A methionine in the target's first helix sat at the heart of the site, on a helical surface that was otherwise rich in acidic side chains. The target was a LysR family transcriptional regulator from Mogibacterium timidum, possibly just one domain of it, and the binder was a nanobody. All structures here were predictions, and each effect on binding was inferred from how the modelled interface was rated, with nothing measured.

Target sequence: MNDLQIDYFMAVATNSSFTKTSEELFVSQPAISKQIALMEKELGVKLFIRNNKRTELTEAGRRYYDFLADTRQRWETSSTRSQSSRELRVRL

Starting nanobody: QVQLVESGGGLVRTGGSLRLSCAASGSVSNILLMKWYRQAPGLQREWIATILFSGHVSYASSVEGRFTGSRENEETVYLYLNNLEPEDTAVYYCEVRLFGGTPSYWGQGTQVTVSS

Predicted complex (target, then binder):
Amino acid sequence: MNDLQIDYFMAVATNSSFTKTSEELFVSQPAISKQIALMEKELGVKLFIRNNKRTELTEAGRRYYDFLADTRQRWETSSTRSQSSRELRVRL
Amino acid sequence: QVQLVESGGGLVRTGGSLRLSCAASGSVSNILLMKWYRQAPGLQREWIATILFSGHVSYASSVEGRFTGSRENEETVYLYLNNLEPEDTAVYYCEVRLFGGTPSYWGQGTQVTVSS
């Protein structure tokens, strides 16, 4: 899991749209989808519902989004990346 | 309430350089990303760069190779303007996008004027 993958996930979740995210980030939609799929494989869960009509978070996706948002809001002190990863595993 | 303050604009000659900065204030803790735009007189606002939390930067083709964006910290980004030309004369704006689908916030802009 790298910071760019997290950025892609956070943006797709915030926009509720792969298309809008692709336009905003200037990254192709297939490239974003590939990175999300790699994250899902590493986490062992689906982050988005497989529905061609809408972009929606799964329950695990919502928990991951909330975890990441909370972590970023508290990132003003020098926390290590490994601590953030460990907290995610406990929550999932 | 998020407030954005752009600074670093000014008058420079063709070929000159400037560093613009954009700082978010007001206890901002939910920033998703920050973007740079510009607007020349009589033209539509033009997207310039998007700066992600990771520090990754995407550029409009019109400025790629001449402008460099960077993130100082969670609340502050820079735009380095190099090899400036008269066509780069514009008001430069910063936008911040927040988590949770809240509206974005904009600054009042900083004027960049490039003389021949």

Residues are numbered sequentially along each chain, not by an antibody scheme. In the starting model, CDR1 covered the target's Met10, Ala11 and Thr14 and reached its Glu24. CDR2 lay along target Asp3, Asp7 and Leu25, while CDR3 touched Met10, Glu24 and the helix carrying Tyr65 and Arg72. This design served as the current lead, and every mutation below was made in the nanobody.

The first variant combined Ser29 to Gly in CDR1 with Ser58 to Ala in CDR2 and was expected to reduce affinity. Ser29 had rested against target Gln73, whereas glycine made a backbone hydrogen bond to Glu76. Without a hydroxyl, Ala58 lost the hydrogen bond to the backbone of target Leu25 and only grazed Leu25 and Phe26. Either change could have been responsible.

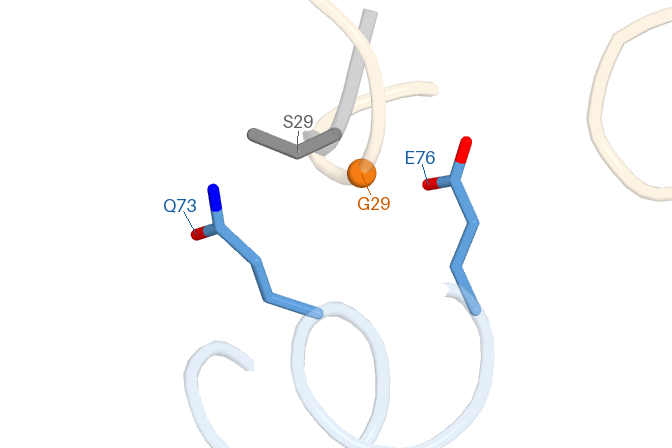
Ser29 to Gly near target Gln73 and Glu76, with the old side chain in gray, the new one in orange and target residues in blue. Throughout, dashed lines are the polar contacts of just the one model drawn; only those that persist from model to model count as bonds in the text.

Phe53 to Ser with Tyr59 to Trp, both in CDR2, was predicted to reduce affinity. The phenyl ring had packed against target Arg72, while serine offered a backbone hydrogen bond to Asp7, and binder Phe99 gained contact with Thr14. Position 59 had no consistent contact in either form, so the missing ring was the likelier cause, though it was not tested alone.

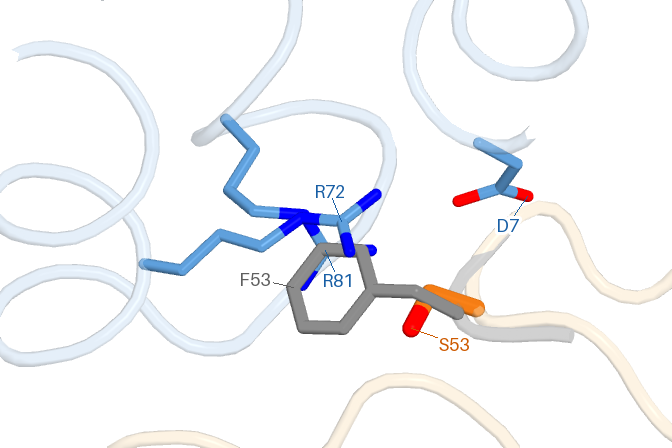
Phe53 to Ser, with target Asp7, Arg72 and Arg81.

Phe99 to Ile in CDR3 was expected to enhance affinity, and it became the current lead. Phenylalanine had lain against target Met10, Ala69 and Arg72. Isoleucine kept Met10 and also met Tyr65, suggesting that a compact, branched side chain fitted this hydrophobic patch better than a flat ring.

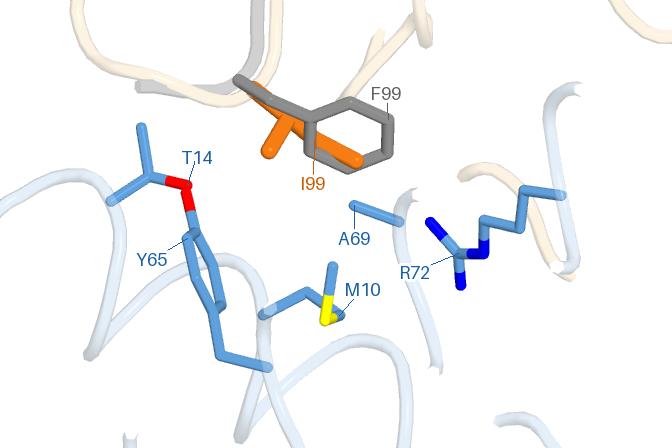
Phe99 to Ile among target Met10, Thr14, Tyr65, Ala69 and Arg72.

With Leu32 to His in CDR1, predicted affinity fell sharply. Leucine had nestled against target Met10, Ala11 and Thr14, and the variant could not be placed reliably on the target. A polar ring probably suited this largely nonpolar spot poorly.

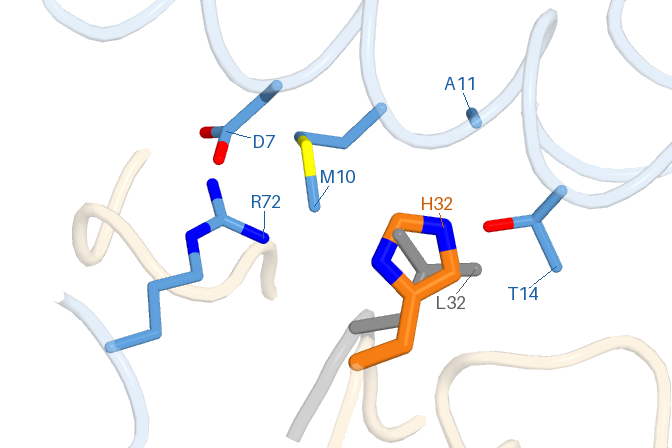
Leu32 to His, with target Asp7, Met10, Ala11, Thr14 and Arg72.

His56 to Val in CDR2 was expected to reduce affinity. Both side chains touched target Leu4, so the local contacts did not explain the result. Farther away, binder Glu74 lost its packing against target Glu76.

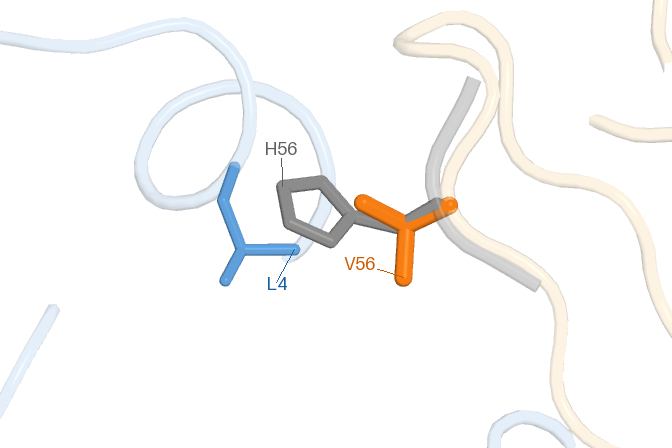
His56 to Val beside target Leu4.

Ser29 to Leu together with Gly100 to Arg in CDR3 was predicted to enhance affinity, and both were carried forward. Ser29 had no stable contact by then, and leucine merely brushed target Glu76. Arg100 kept glycine's backbone hydrogen bond to target Tyr65, packed against that residue and formed a salt bridge with Asp66. The arginine looked the larger contributor, although the pair was assessed together.

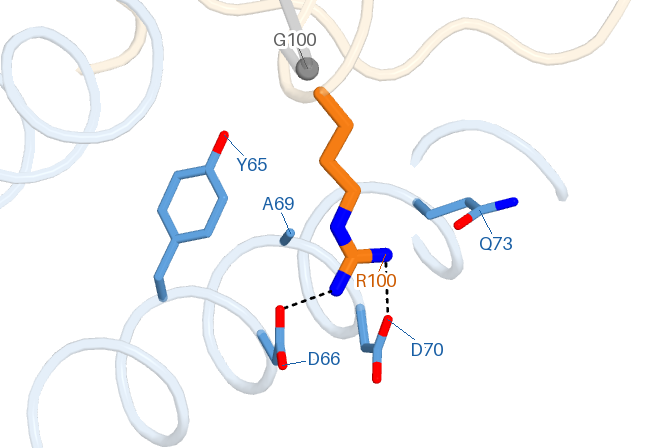
Gly100 to Arg, with target Tyr65, Asp66, Ala69, Asp70 and Gln73.

Arg100 to Asn was then expected to reduce affinity. The short, neutral side chain lost the salt bridge to target Asp66, and both the packing and the backbone bond to Tyr65 went too. This supported a role for arginine's reach and charge.

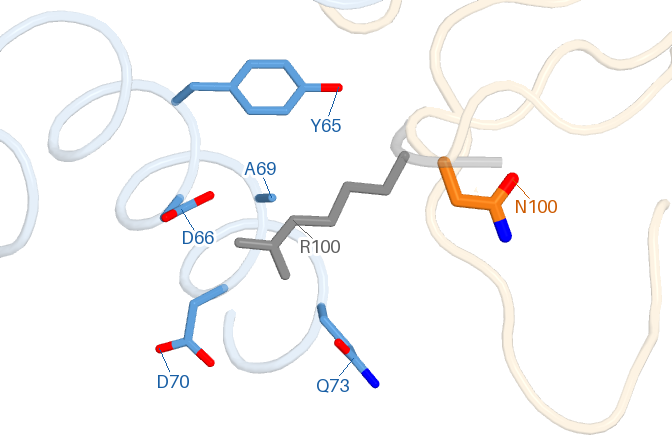
Arg100 to Asn, with target Tyr65, Asp66, Ala69, Asp70 and Gln73.

Leu33 to Tyr in CDR1 left predicted affinity about the same and was not kept. Leucine had leaned on target Glu24, while tyrosine hydrogen-bonded to it and packed against Leu25. Binder Lys35 gained a bond to the Glu24 backbone as Thr50 lost one, Arg97 lost its salt bridge to Glu24, and binder Glu95 came close to that like charge. Gains and losses apparently cancelled.

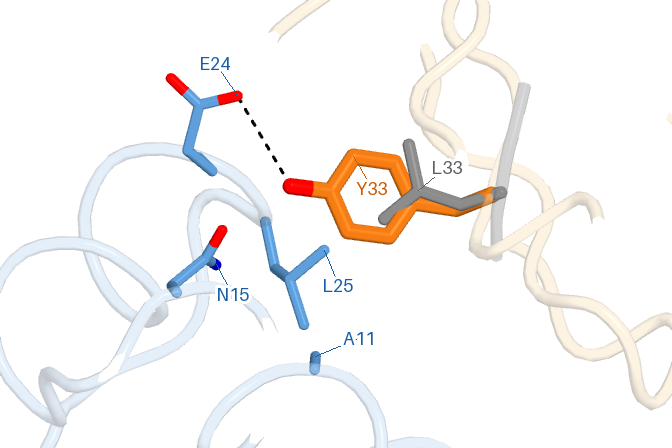
Leu33 to Tyr, with target Ala11, Asn15, Glu24 and Leu25.

Pairing Leu33 to Tyr with His56 to Ile was expected to reduce affinity. The rearrangement around target Glu24 recurred, and Ile56 still touched Leu4, but binder Ser58 lost its bond to the Leu25 backbone. Since the tyrosine alone had been neutral, the cost pointed to position 56, as it had with valine.

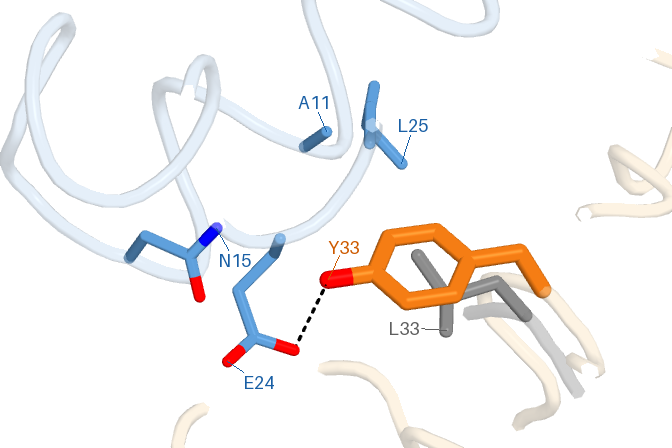
Leu33 to Tyr in the paired variant, with target Ala11, Asn15, Glu24 and Leu25.

Leu52 to Lys with Ser54 to Arg, both in CDR2, brought a large drop in predicted affinity. Leu52 had packed against target Asp7 and Leu25, and Ser54 had touched Asp3 while hydrogen-bonding to Asp7 through side chain and backbone. No dependable binding mode emerged. Positive charge might seem to suit those aspartates, but one or both long side chains probably disrupted a close fit.

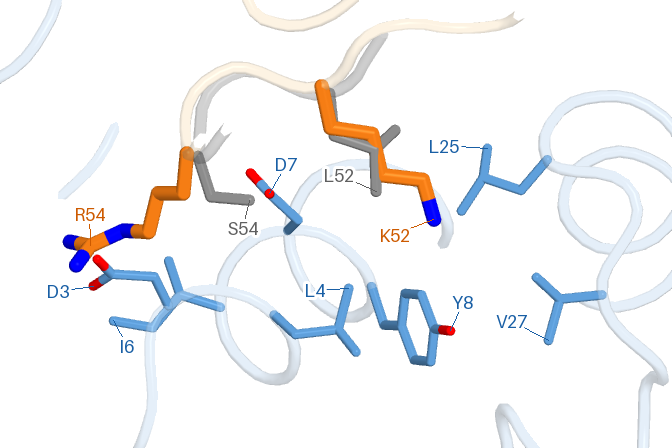
Leu52 to Lys and Ser54 to Arg, overlaid on the earlier pose, with target Asp3, Leu4, Ile6, Asp7, Tyr8, Leu25 and Val27.

Ser58 to Glu with Pro103 to Glu in CDR3 was expected to enhance affinity, and this variant became the current lead. Neither glutamate held a lasting contact, and Ser58's bond to the target Leu25 backbone was gone, but the nanobody shifted. Binder Ile31 gained a backbone hydrogen bond to target Arg72, and Phe53 reached Ile6. Lys35 traded its salt bridge with Glu24 for a bond to that residue's backbone, which Thr50 released, and His56 left Leu4. The benefit seemed to come from the new seating and could not be assigned to either mutation.

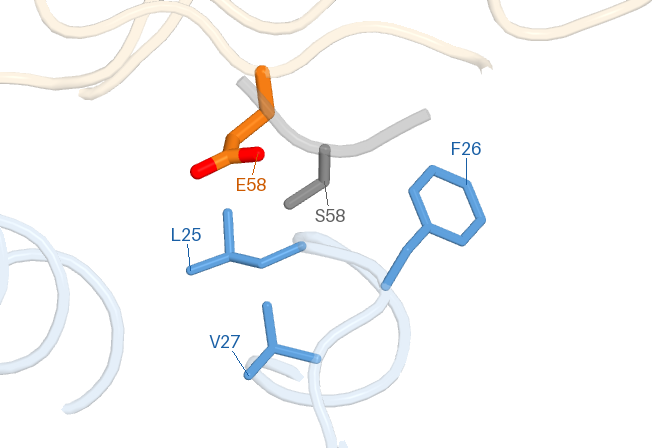
Ser58 to Glu, with target Leu25, Phe26 and Val27.

Leu29 to Val with Ile99 to Ala was predicted to reduce affinity greatly. Position 29 lost a backbone hydrogen bond to target Gln73. Ile99 had been packing against Met10, Tyr65 and Ala69, whereas alanine scarcely reached Met10, Thr14 and Tyr65. Binder Asn30 picked up Ala69, but an underfilled hydrophobic patch plausibly outweighed that, with the valine's share unknown.

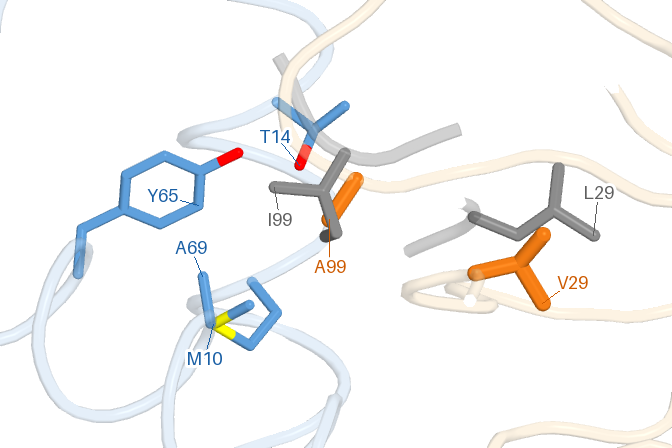
Ile99 to Ala and Leu29 to Val, with target Met10, Thr14, Tyr65 and Ala69.

Leu32 to Ile was expected to reduce affinity by a wide margin. Isoleucine retained target Met10 and Thr14 but lost Ala11. Taken with the histidine result, this suggested that the spot needed leucine's shape as well as its hydrophobicity.

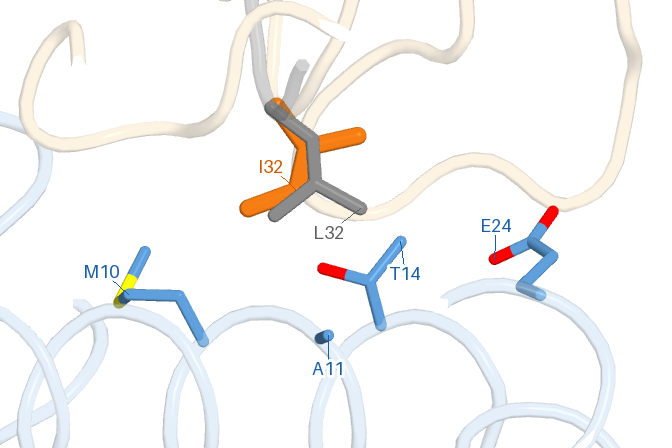
Leu32 to Ile, with target Met10, Ala11, Thr14 and Glu24.

For His56 to Lys, predicted affinity dropped steeply. Histidine had only skimmed target Asp7 in the current lead, yet the variant gave no trustworthy pose. So light a contact did not account for the loss, and the nearby aspartates evidently did not make lysine a good substitute.

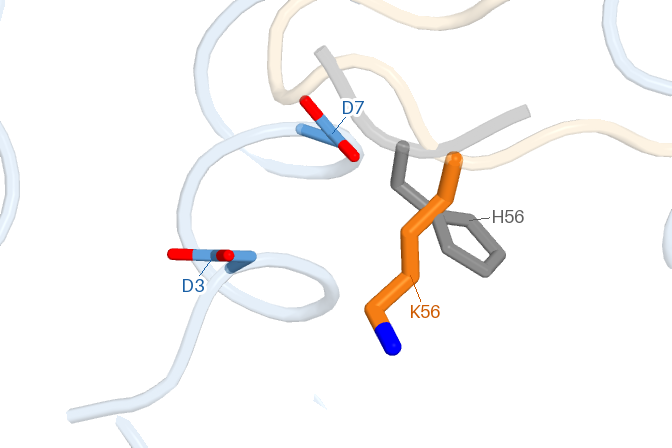
His56 to Lys near target Asp3 and Asp7.

Lys35 to His in CDR1 with Ser54 to Asn was expected to reduce affinity severely. Lys35 had packed against target Glu24 and bonded to its backbone, while Ser54 had engaged Asp3 and Asp7. The model no longer settled on a convincing complex. Histidine may have lacked the reach, or asparagine may have been too bulky, but the effects were not separated.

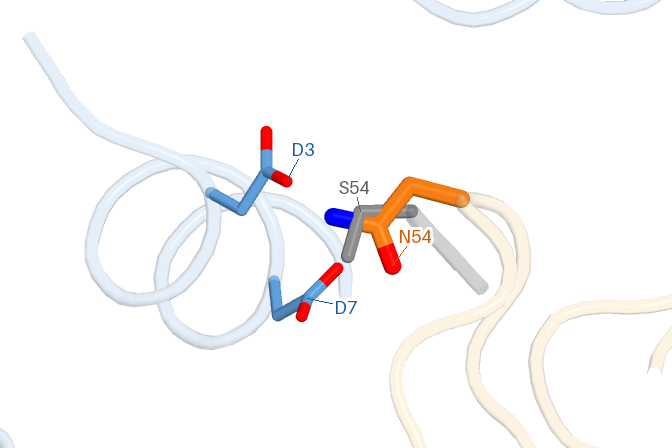
Ser54 to Asn, overlaid on the earlier pose, with target Asp3 and Asp7.

Val28 to Thr in CDR1 made no appreciable difference to predicted affinity and was not adopted. Neither residue stayed in contact with the target, so the added hydroxyl had no partner there.

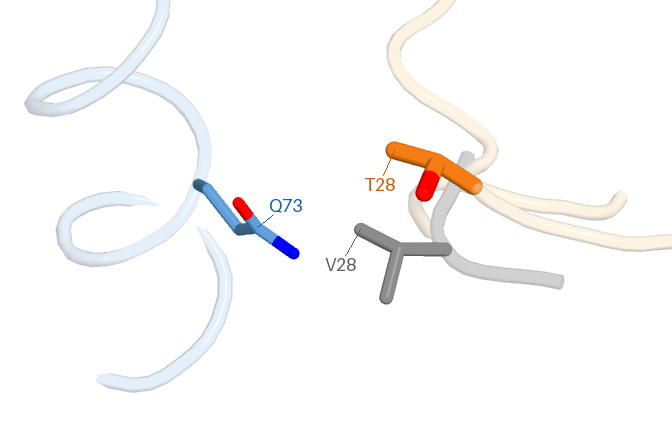
Val28 to Thr near target Gln73.

Val28 to Leu also left expected affinity essentially unchanged, and valine was retained. The larger side chain found no regular contact either, consistent with a tolerant position at the edge of the interface.

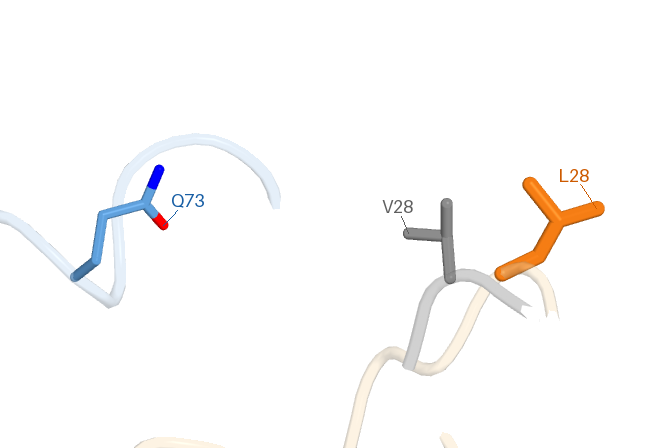
Val28 to Leu near target Gln73.

Asn30 to Ser in CDR1 with Glu58 to Ser was predicted to reduce affinity substantially. Position 30 exchanged its hydrogen bond to target Arg72 for one to the Ala69 backbone, and Ser58 regained the Leu25 backbone. The pose moved, bringing binder Val28 to target Gln73 and Leu29 to Arg74, and restoring Lys35's salt bridge in place of its bond to the Glu24 backbone. Phe53 lost both Ile6 and its backbone bond to Asp7. Partly undoing the earlier shift may have been the cost, though either mutation could have caused it.

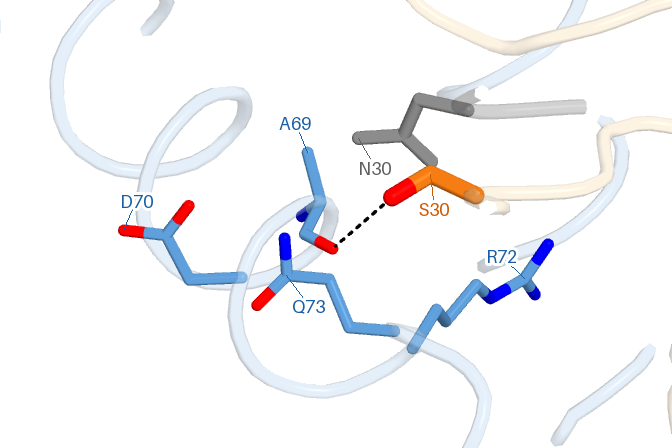
Asn30 to Ser, with target Ala69, Asp70, Arg72 and Gln73.

The best design overall therefore carried Ser29 to Leu, Ser58 to Glu, Phe99 to Ile, Gly100 to Arg and Pro103 to Glu. Its interface was modelled with confidence, and it was expected to bind far more strongly than the starting nanobody.

Final nanobody: QVQLVESGGGLVRTGGSLRLSCAASGSVLNILLMKWYRQAPGLQREWIATILFSGHVEYASSVEGRFTGSRENEETVYLYLNNLEPEDTAVYYCEVRLIRGTESYWGQGTQVTVSS

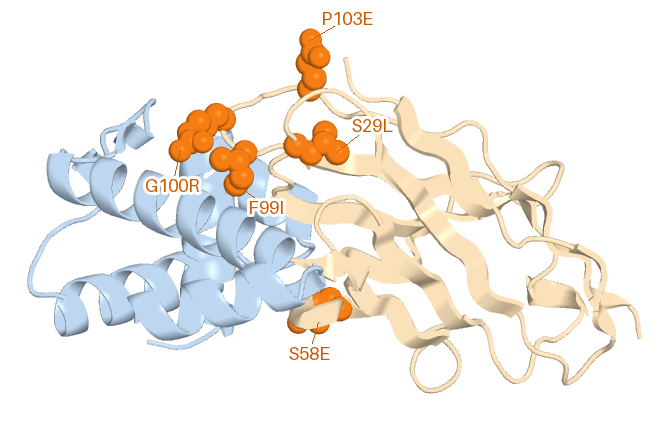
The final complex, with the target in pale blue, the nanobody in pale orange and the side chains that differ from the start as orange spheres.

The predictions favored close hydrophobic packing around target Met10. That meant leucine at binder position 32 against Ala11 and Thr14, and isoleucine at 99 toward Tyr65 and Ala69. Phe53 completed the cluster against target Ile6, Leu68 and Arg72. At the rim they favored arginine at 100 for target Asp66, and the best model retained Lys35 and Arg97 at Glu24, Leu52 and a small Ser54 at Asp7, and Asn30 at Arg72. Evidence for these retained residues and Phe53 came only from paired mutations or modelled contacts, and the glutamates at 58 and 103 were favored only together.

The predictions argued against replacing Leu32 even conservatively, exchanging His56 for valine, isoleucine or lysine, and probably shrinking position 99 to alanine. They also discouraged adding long, positive side chains to CDR2 merely because the target was acidic there. Position 28 tolerated threonine and leucine, and position 33 tolerated tyrosine, without any predicted gain.